The site on this phospholipase A2 from Arctia plantaginis posed a mixed chemical problem: a binder had to cover exposed aliphatic and aromatic side chains while also accommodating charged groups and the polar backbone of several loops. A helical minibinder of 78 residues was mutated against it, each trial starting from the best design so far, called the working design. All structures and effects on binding were computed, and none was measured.

Target sequence: MMNLCTKWCGAGNIADGYEDLGTEIEADMCCRDHDNCPEVIPGGETRHNLTNTVFYSRLSCHCDNTFHRCLKSADTRAANIIGNIYFNALQTKCYRKDYPILKCTKRGGWFNTKCLAYSYDTKAEQQYQWFDVKEF

Starting binder sequence: MDEEEFFKRLAKLFRIYGDLEQYEKFKKKLKKLFDEFMKDAKKNGLDSEDLEFLYKVMERLAAYIVKEYEEYKKKKKQ

Here is the predicted structure of the unmutated complex.
């Protein structure tokens, strides 16, 4: 899996001062934690009877929600740009086990295409499903 | 264009081309979008430090996308 944090934050040689990248250190820690998510479905693969149809990895909702909170808490220019790209632009989904979705009850996002809230069939068995990631 | 418009156009590219094996079209359109965004940012008077930061972010996004696609291709290659 690509280490987004290493590429994004320019880790490694810090002759110009790693503290000059301090505005990106908080975002880098969020990215590193996110990259260590053990719950992943790589691009094109099927796990839990879920097929990831995009070329990039998709993660559990737990990992993505943690990432969202981490970036919001950091509140740096880098964190905000990364969050906008990942949650708003990438059009990705996360997965979790939950009751089957009956319908989307609230829409959002720039094109009103993202589901922000769901209703569930609480009388059926829980299953792994795709969910839209939160807005950032 | 401003950042919000850039993100909206980026989202459209992922929605149209992210679910299909149209990576070459995606890459071409992404490069065009980056060039347009950076040209407008320079024209609208962003200082050189902000431009350099935005350029780094765009390069890293492109590198991330290329990396993910290359790993996908390796797994589909027998």
């Amino acid at each position: 899996m690509m280490n987004l944090c290493t590429k994004w934050c320019g880790a490694g040689n810090i002759a110009d001062g790693y503290e000059d990248l301090g505005t990106e250190i908080e975002a880098d820690m969020c990215c590193r934690d996110h990259d260590n998510c053990p719950e992943v479905i790589p691009g094109g693969e099927t796990r839990h009877n879920l097929t990831n149809t995009v070329f990039y990895s998709r993660l559990s909702c737990h990992c993505d929600n943690t990432f969202h909170r981490c970036l919001k808490s950091a509140d740096t220019r880098a964190a905000n740009i990364i969050g906008n790209i990942y949650f708003n632009a990438l059009q990705t989904k996360c997965y979790r086990k939950d009751y089957p979705i009956l319908k989307c009850t609230k829409r959002g996002g720039w094109f009103n295409t993202k589901c922000l809230a769901y209703s569930y069939d609480t009388k059926a068995e829980q299953q792994y499903q795709w969910f839209d990631v939160k807005e950032f | 264009m401003d950042e919000e418009e850039f993100f909206k156009r980026l989202a459209k590219l992922f929605r149209i081309y992210g679910d299909l094996e149209q990576y070459e079209k995606f890459k071409k359109k992404l490069k065009k979008l980056f060039d347009e965004f950076m040209k407008d940012a320079k024209k609208n008077g962003l200082d050189s430090e902000d431009l350099e930061f935005l350029y780094k972010v765009m390069e890293r996004l492109a590198a991330y996308i290329v990396k993910e696609y290359e790993e996908y291709k390796k797994k589909k290659k027998q």

In the starting model, the binder's first helix laid Phe7, Leu10, Ala11 and Phe14 across a target surface that included Ile85, Ala89, Leu90 and Trp110. Its third helix ran from Phe53, beside target Ala78 and Ile81, to Tyr72, beside target Phe55. Mutations below always refer to the binder.

## Trial 1

Glu4 to Trp with Lys67 to Asn had a negative predicted effect. The new indole rested on target Trp110, which the glutamate had only grazed, and binder position 67 made no lasting contact in either form. The contacts did not explain the loss, and the starting design was retained.

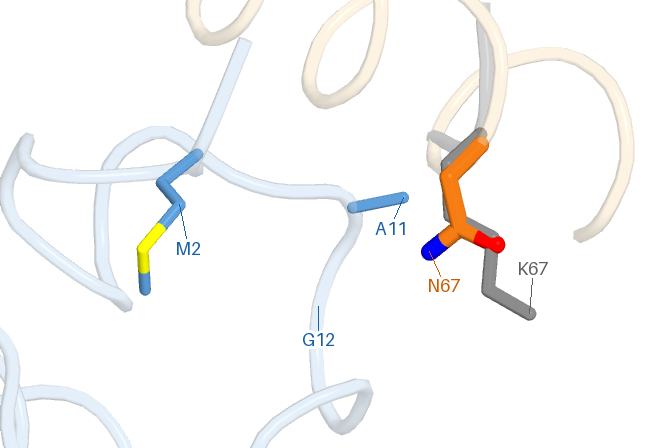
Lys67 to Asn near target Met2, Ala11 and Gly12, with the old side chain in gray, the new one in orange and target residues in blue. The close-ups each come from a single predicted structure, whose polar contacts are dashed; the description keeps to bonds found in a majority of the models.

## Trial 2

For Arg15 to His with Lys67 to Tyr, the predicted effect was strongly negative. Binder Arg15 had brushed target Gln91 and Thr113, while Lys67 had no stable partner. The variant could not be placed reliably on the target, so its contacts and the cause of the decline remained uncertain. It was discarded.

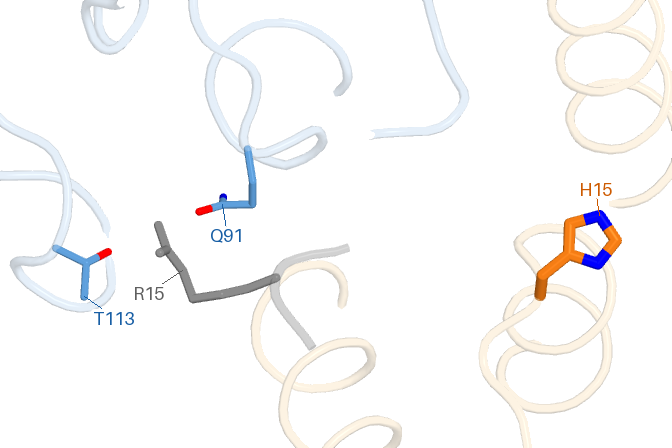
Arg15 to His near target Gln91 and Thr113, with the variant superimposed on the earlier design's pose.

## Trial 3

Gly18 to Trp and Leu61 to Ile were together neutral in the prediction. The tryptophan reached target Phe55, Tyr56 and Leu90, where glycine had offered almost nothing, and the isoleucine met target Trp8 and Ile85. Binder Arg60, however, stopped packing against target Trp8. Additional nonpolar contact thus brought no net benefit, and the working design stayed the same.

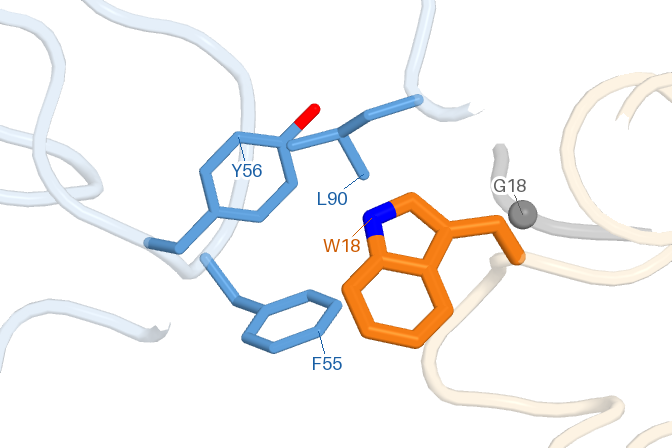
Gly18 to Trp beside target Phe55, Tyr56 and Leu90, with the old binder superimposed on the new pose.

## Trial 4

Ala11 to His combined with Val57 to Phe gave a negative predicted effect. The alanine had nestled against target Ala89, Trp110 and Phe111, and the valine against target Trp8. Either larger ring might have crowded its site, but the variant's placement was too uncertain to show this. Neither mutation was kept.

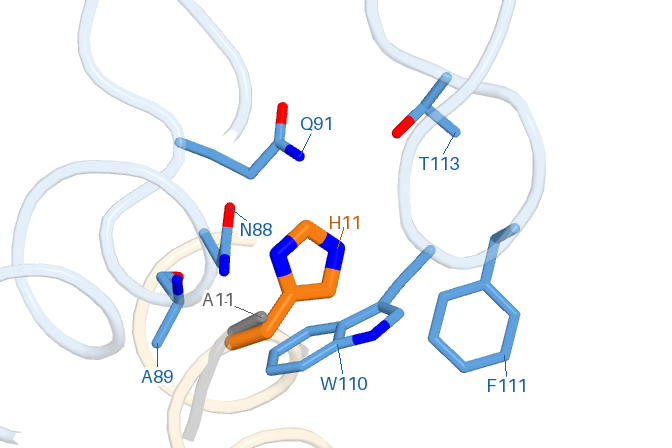
Ala11 to His among target Asn88, Ala89, Gln91, Trp110, Phe111 and Thr113.

## Trial 5

The predicted effect of Ile16 to Glu with Ile65 to Met was positive. Binder position 16 stayed out of the interface, and Met65 touched target Phe55 as the isoleucine had. Binder Phe14 now joined it on that ring, while binder Leu20 gained packing and a backbone hydrogen bond with target Thr53. Flexible methionine may have let the binder settle more closely around this loop, although its contribution was not isolated. Both mutations entered the working design.

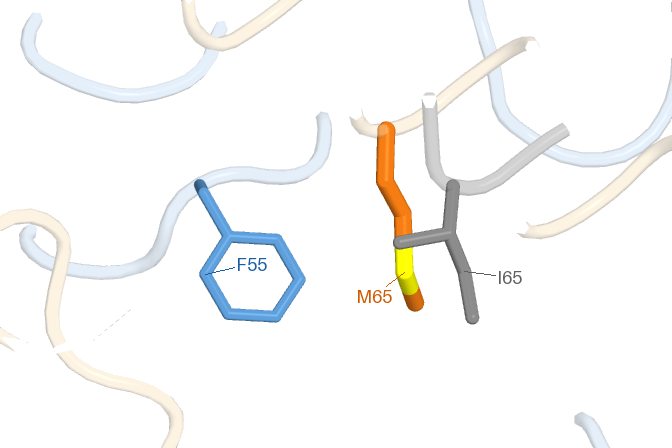
Ile65 to Met against target Phe55.

## Trial 6

Lys56 to Glu and Lys75 to Arg together had a positive predicted effect. Lys56 had lacked a steady partner, whereas the glutamate lay against target Leu4 and Cys5 and hydrogen-bonded to the backbone of Cys5 and Thr6. A carboxylate can accept hydrogen bonds from backbone amides, which lysine cannot do. Binder Arg75 preserved the salt bridge to target Glu45 and added a hydrogen bond to the backbone of target Gly43. Binder Arg60 traded packing on target Lys7 and Trp8 for bonds to the backbone of Thr6 and Cys9. Better pairing with loop backbone plausibly explained the gain, and both mutations were carried forward.

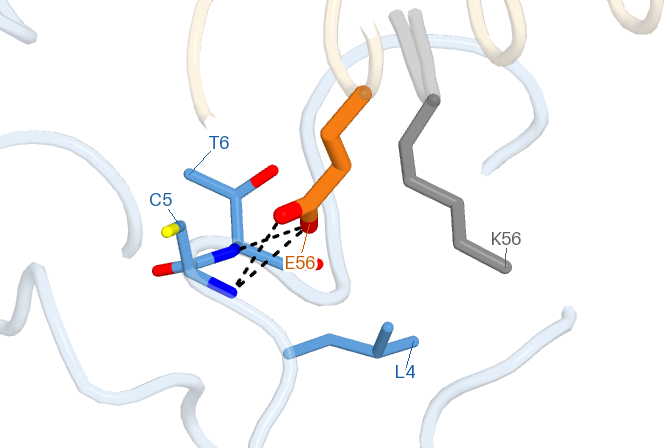
Lys56 to Glu beside target Leu4, Cys5 and Thr6.

## Trial 7

With Tyr55 to Lys and Leu61 to Phe, the predicted effect was positive. Binder position 55 made no persistent contact before or after. The phenylalanine packed against target Ile85, which the leucine had scarcely reached, and binder Glu68 and Tyr69 gained contact with target Phe55, though the backbone bond to target Thr53 was lost. The larger ring probably filled space over the hydrophobic target helix. The pair was adopted.

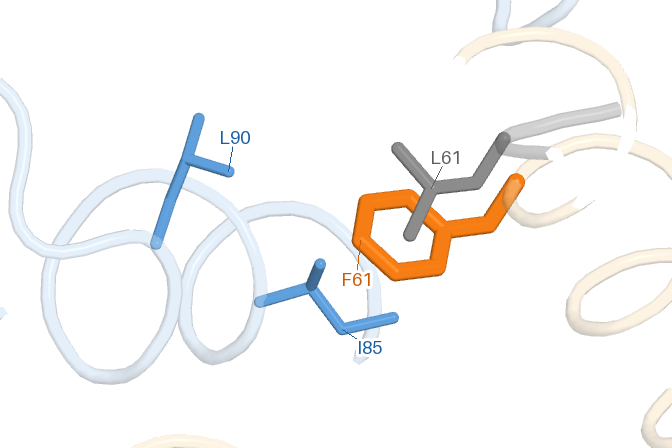
Leu61 to Phe near target Ile85 and Leu90.

## Trial 8

Ala11 to Ser, Glu56 to Phe, Arg60 to Asn and Phe61 to Tyr had a negative predicted effect as a group. The serine added a hydrogen bond to target Gln91, and the tyrosine remained on target Ile85. The new phenylalanine touched target Thr6 but could not replace glutamate's bond to the Cys5 backbone. The short asparagine gave up arginine's bonds to target Cys9 and Ala11 and its packing on Ile14. Weaker anchoring to this N-terminal loop was a likely cause, and the set was rejected.

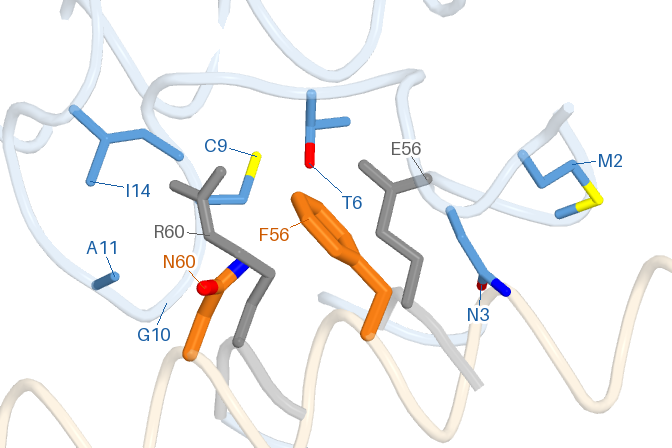
Arg60 to Asn and Glu56 to Phe near target Met2, Asn3, Thr6, Cys9, Gly10, Ala11 and Ile14.

## Trial 9

Ala11 to Gly with Glu56 to Ala produced a large negative predicted effect. Glycine made a backbone hydrogen bond to target Gln91 but lost the methyl group's packing on target Ala89 and Trp110, and it generally destabilizes helices. Binder Ala56 no longer engaged target Leu4 or Cys5. Binder Lys67 also came close to the like-charged target Lys7. Any of these changes could have contributed, and the working design stood.

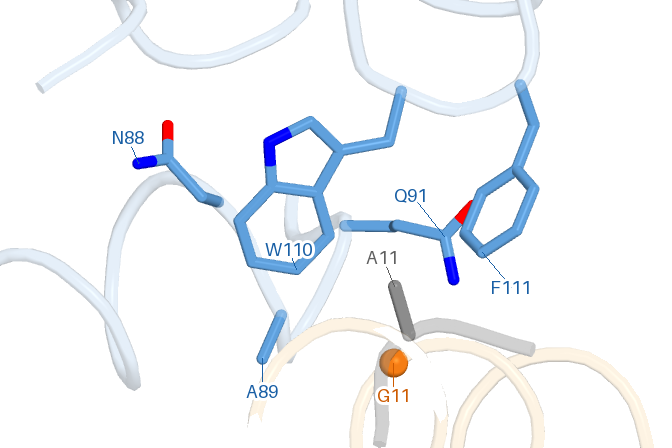
Ala11 to Gly among target Asn88, Ala89, Gln91, Trp110 and Phe111.

## Trial 10

A strongly negative predicted effect followed Ala11 to Val and Glu68 to Tyr. Valine extended alanine's contacts to target Gln91 and Phe111, yet binder Phe7 left target Ile81 and binder Leu10 left target Ile85, as though the branched side chain had displaced the helix. The tyrosine stayed on target Phe55 but lost glutamate's contact with target Tyr56 and its hydrogen bonds to Ser57. Either disruption could have been responsible, and both mutations were dropped.

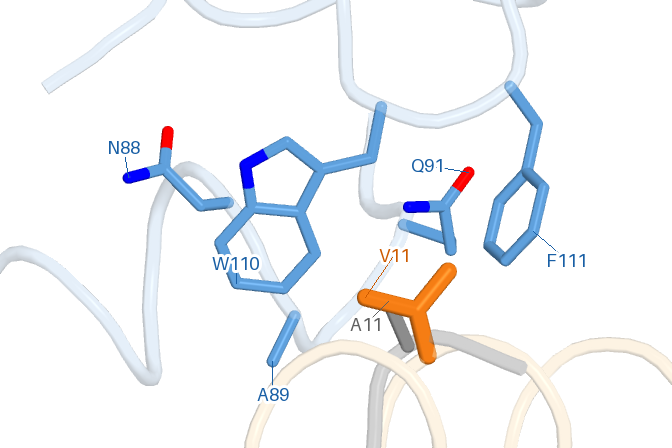
Ala11 to Val among target Asn88, Ala89, Gln91, Trp110 and Phe111.

## Trial 11

Phe53 to Trp with Glu56 to Arg was predicted to have a large negative effect. Tryptophan held on to target Ala78 and Ile81 but exchanged Cys5 and Arg77 for Glu24. Arginine found no stable partner where glutamate had bonded to the target backbone, consistent with a need for a hydrogen-bond acceptor there, although the bulkier indole may also have mattered. The working design was unchanged.

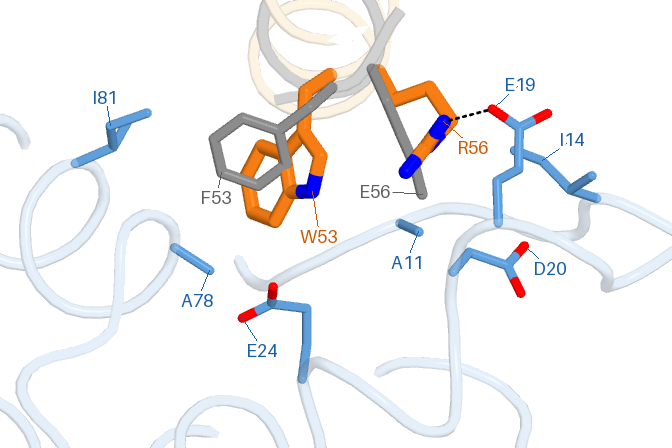
Phe53 to Trp and Glu56 to Arg near target Ala11, Ile14, Glu19, Asp20, Glu24, Ala78 and Ile81.

## Trial 12

The predicted effect was negative for Phe14 to Leu with Arg60 to Gly. Leucine touched target Ala89 and Leu90 but lacked the ring's reach to Tyr56 and Gln91. Glycine merely skimmed target Gly10 and Ala11, giving up arginine's hydrogen bonds and its packing on target Ile14. A new bond from binder Lys67 to the target Ala11 backbone apparently did not compensate, and the variant was set aside.

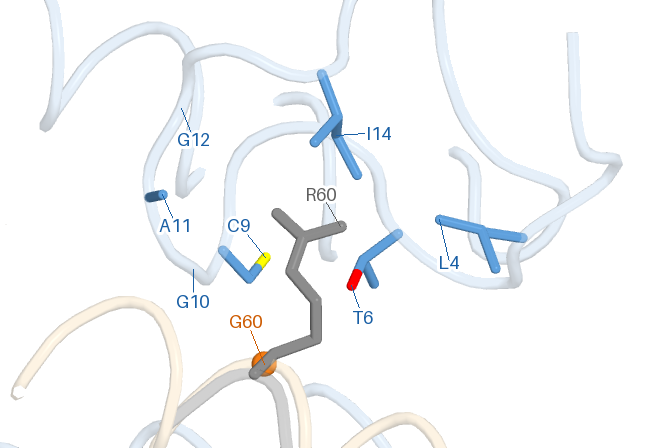
Arg60 to Gly near target Leu4, Thr6, Cys9, Gly10, Ala11, Gly12 and Ile14.

## Trial 13

Tyr23 to Ala together with Phe61 to Met had a strongly negative predicted effect. The new side chains still touched the same target residues, Phe55 and Ile85 respectively, but binder Phe7, Phe14 and Phe53 lost target Ile81, Gln91 and Arg77, in that order. Removing the aromatic rings may have loosened the binder's own packing as well as the interface. Neither mutation was retained.

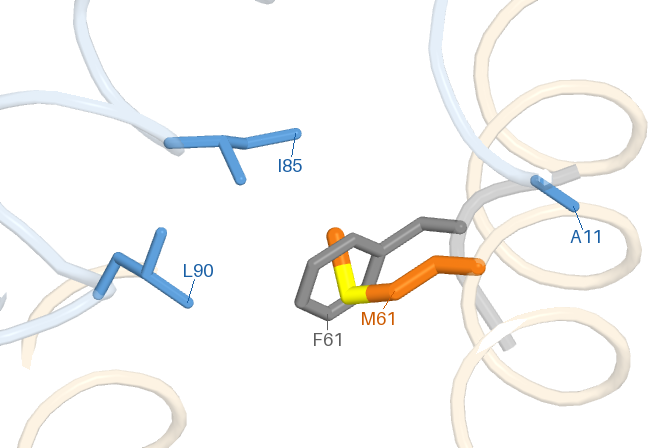
Phe61 to Met near target Ala11, Ile85 and Leu90.

## Trial 14

Lys12 to Glu, Leu20 to Pro, Ser48 to Lys and Phe53 to Ile jointly gave a positive predicted effect. Binder positions 12 and 20 kept their contacts with target Phe111 and Phe55, respectively, and position 48 had no steady target contact. The isoleucine retained target Arg77 and Ala78 while releasing Cys5 and Ile81, and binder Asp50 gained packing and a backbone hydrogen bond with Arg77. The smaller side chain may have allowed this closer approach, and proline may have stiffened the binder's loop. All four were adopted, with no way to apportion the credit.

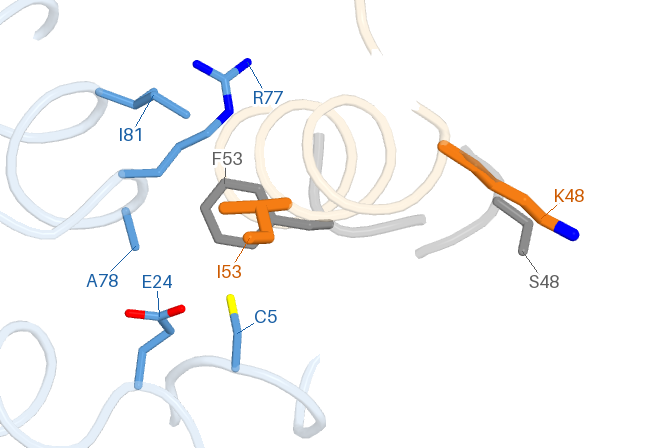
Phe53 to Ile and Ser48 to Lys, shown with target Cys5, Glu24, Arg77, Ala78 and Ile81.

## Trial 15

For Phe7 to Trp, Lys8 to Glu, Pro20 to Leu and Leu54 to Ala, the combined predicted effect was large and negative. The tryptophan kept target Ile81, Asn84 and Ile85 but missed Trp110, and the alanine nearly lost leucine's contact with target Ile81. Binder positions 8 and 20 kept their partners. Binder Asp50 lost its salt bridge and backbone bond to target Arg77, suggesting a poorer fit along this target helix. The mutations were not kept.

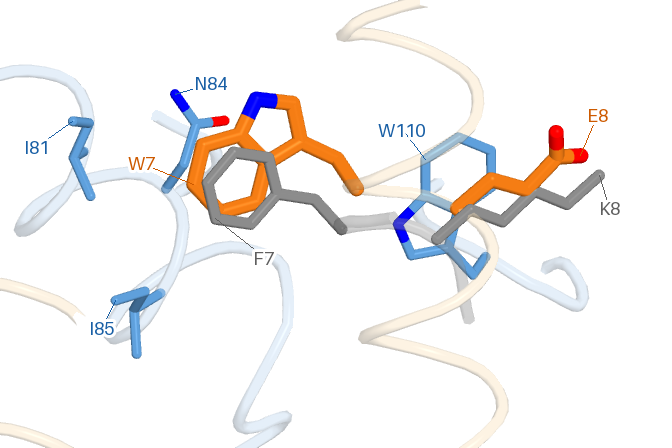
Phe7 to Trp and Lys8 to Glu beside target Ile81, Asn84, Ile85 and Trp110.

## Trial 16

Tyr23 to Phe with Glu71 to Lys left predicted binding essentially unchanged. Phenylalanine lay against target Phe55 as tyrosine had, suggesting that the hydroxyl was dispensable, and binder position 71 had no lasting partner with either charge. The working design was retained.

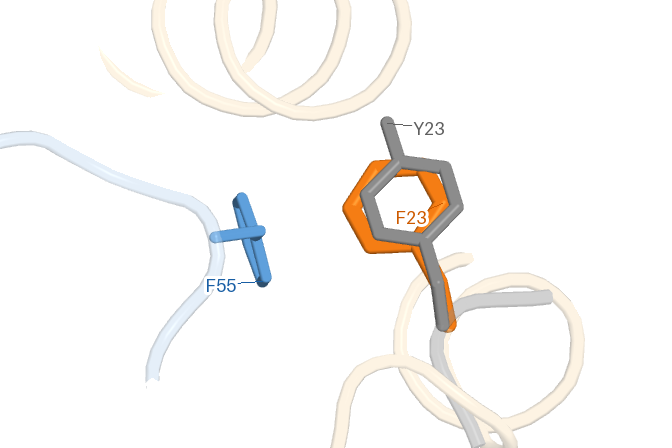
Tyr23 to Phe against target Phe55.

## What the predictions favored

The best design was the one reached in trial 14, which also carried the mutations from trials 5, 6 and 7. Its predicted binding was far better than that of the start, and its interface was modelled with confidence.

Final binder sequence: MDEEEFFKRLAELFREYGDPEQYEKFKKKLKKLFDEFMKDAKKNGLDKEDLEILKEVMERFAAYMVKEYEEYKKRKKQ

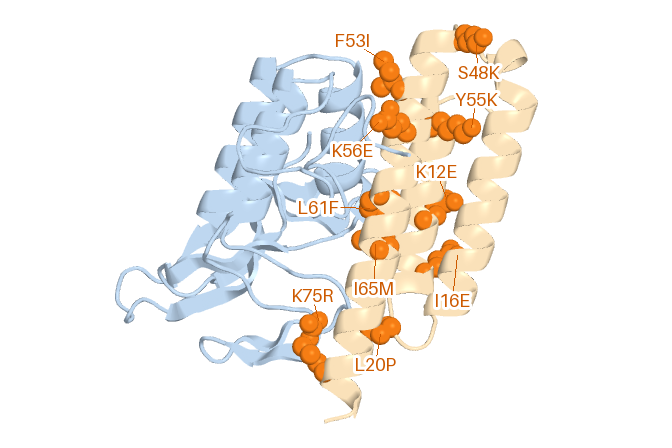
The final complex, with the target in pale blue, the binder in pale orange and side chains that differ from the start as orange spheres.

The predictions favored a hydrophobic center, with binder Phe7, Leu54, Val57, Met58 and Phe61 covering target Ile81 and Ile85, Phe14 on target Leu90, and a small Ala11 against target Ala89, Trp110 and Phe111. Target Phe55 was best surrounded by nonpolar groups: binder Pro20, an aromatic ring at position 23, Met65, Tyr69 and Tyr72.

Around this center they favored polar side chains matched to specific partners. Binder Glu3 and Asp50 paired with target Arg77, next to a compact binder Ile53. Binder Glu56 and the long Arg60 engaged the target's N-terminal loop, Glu68 hydrogen-bonded to target Ser57, and Arg75 reached the target Gly43 backbone and Glu45.

The changes to avoid were replacing binder Ala11, Glu56 or Glu68, shortening Arg60 or Leu54, removing the rings at positions 14, 23 or 61, and enlarging positions 7 or 53 to tryptophan. Each was tested alongside other mutations, so these cautions remained inferences, strongest where the pattern recurred at positions 11, 56 and 60.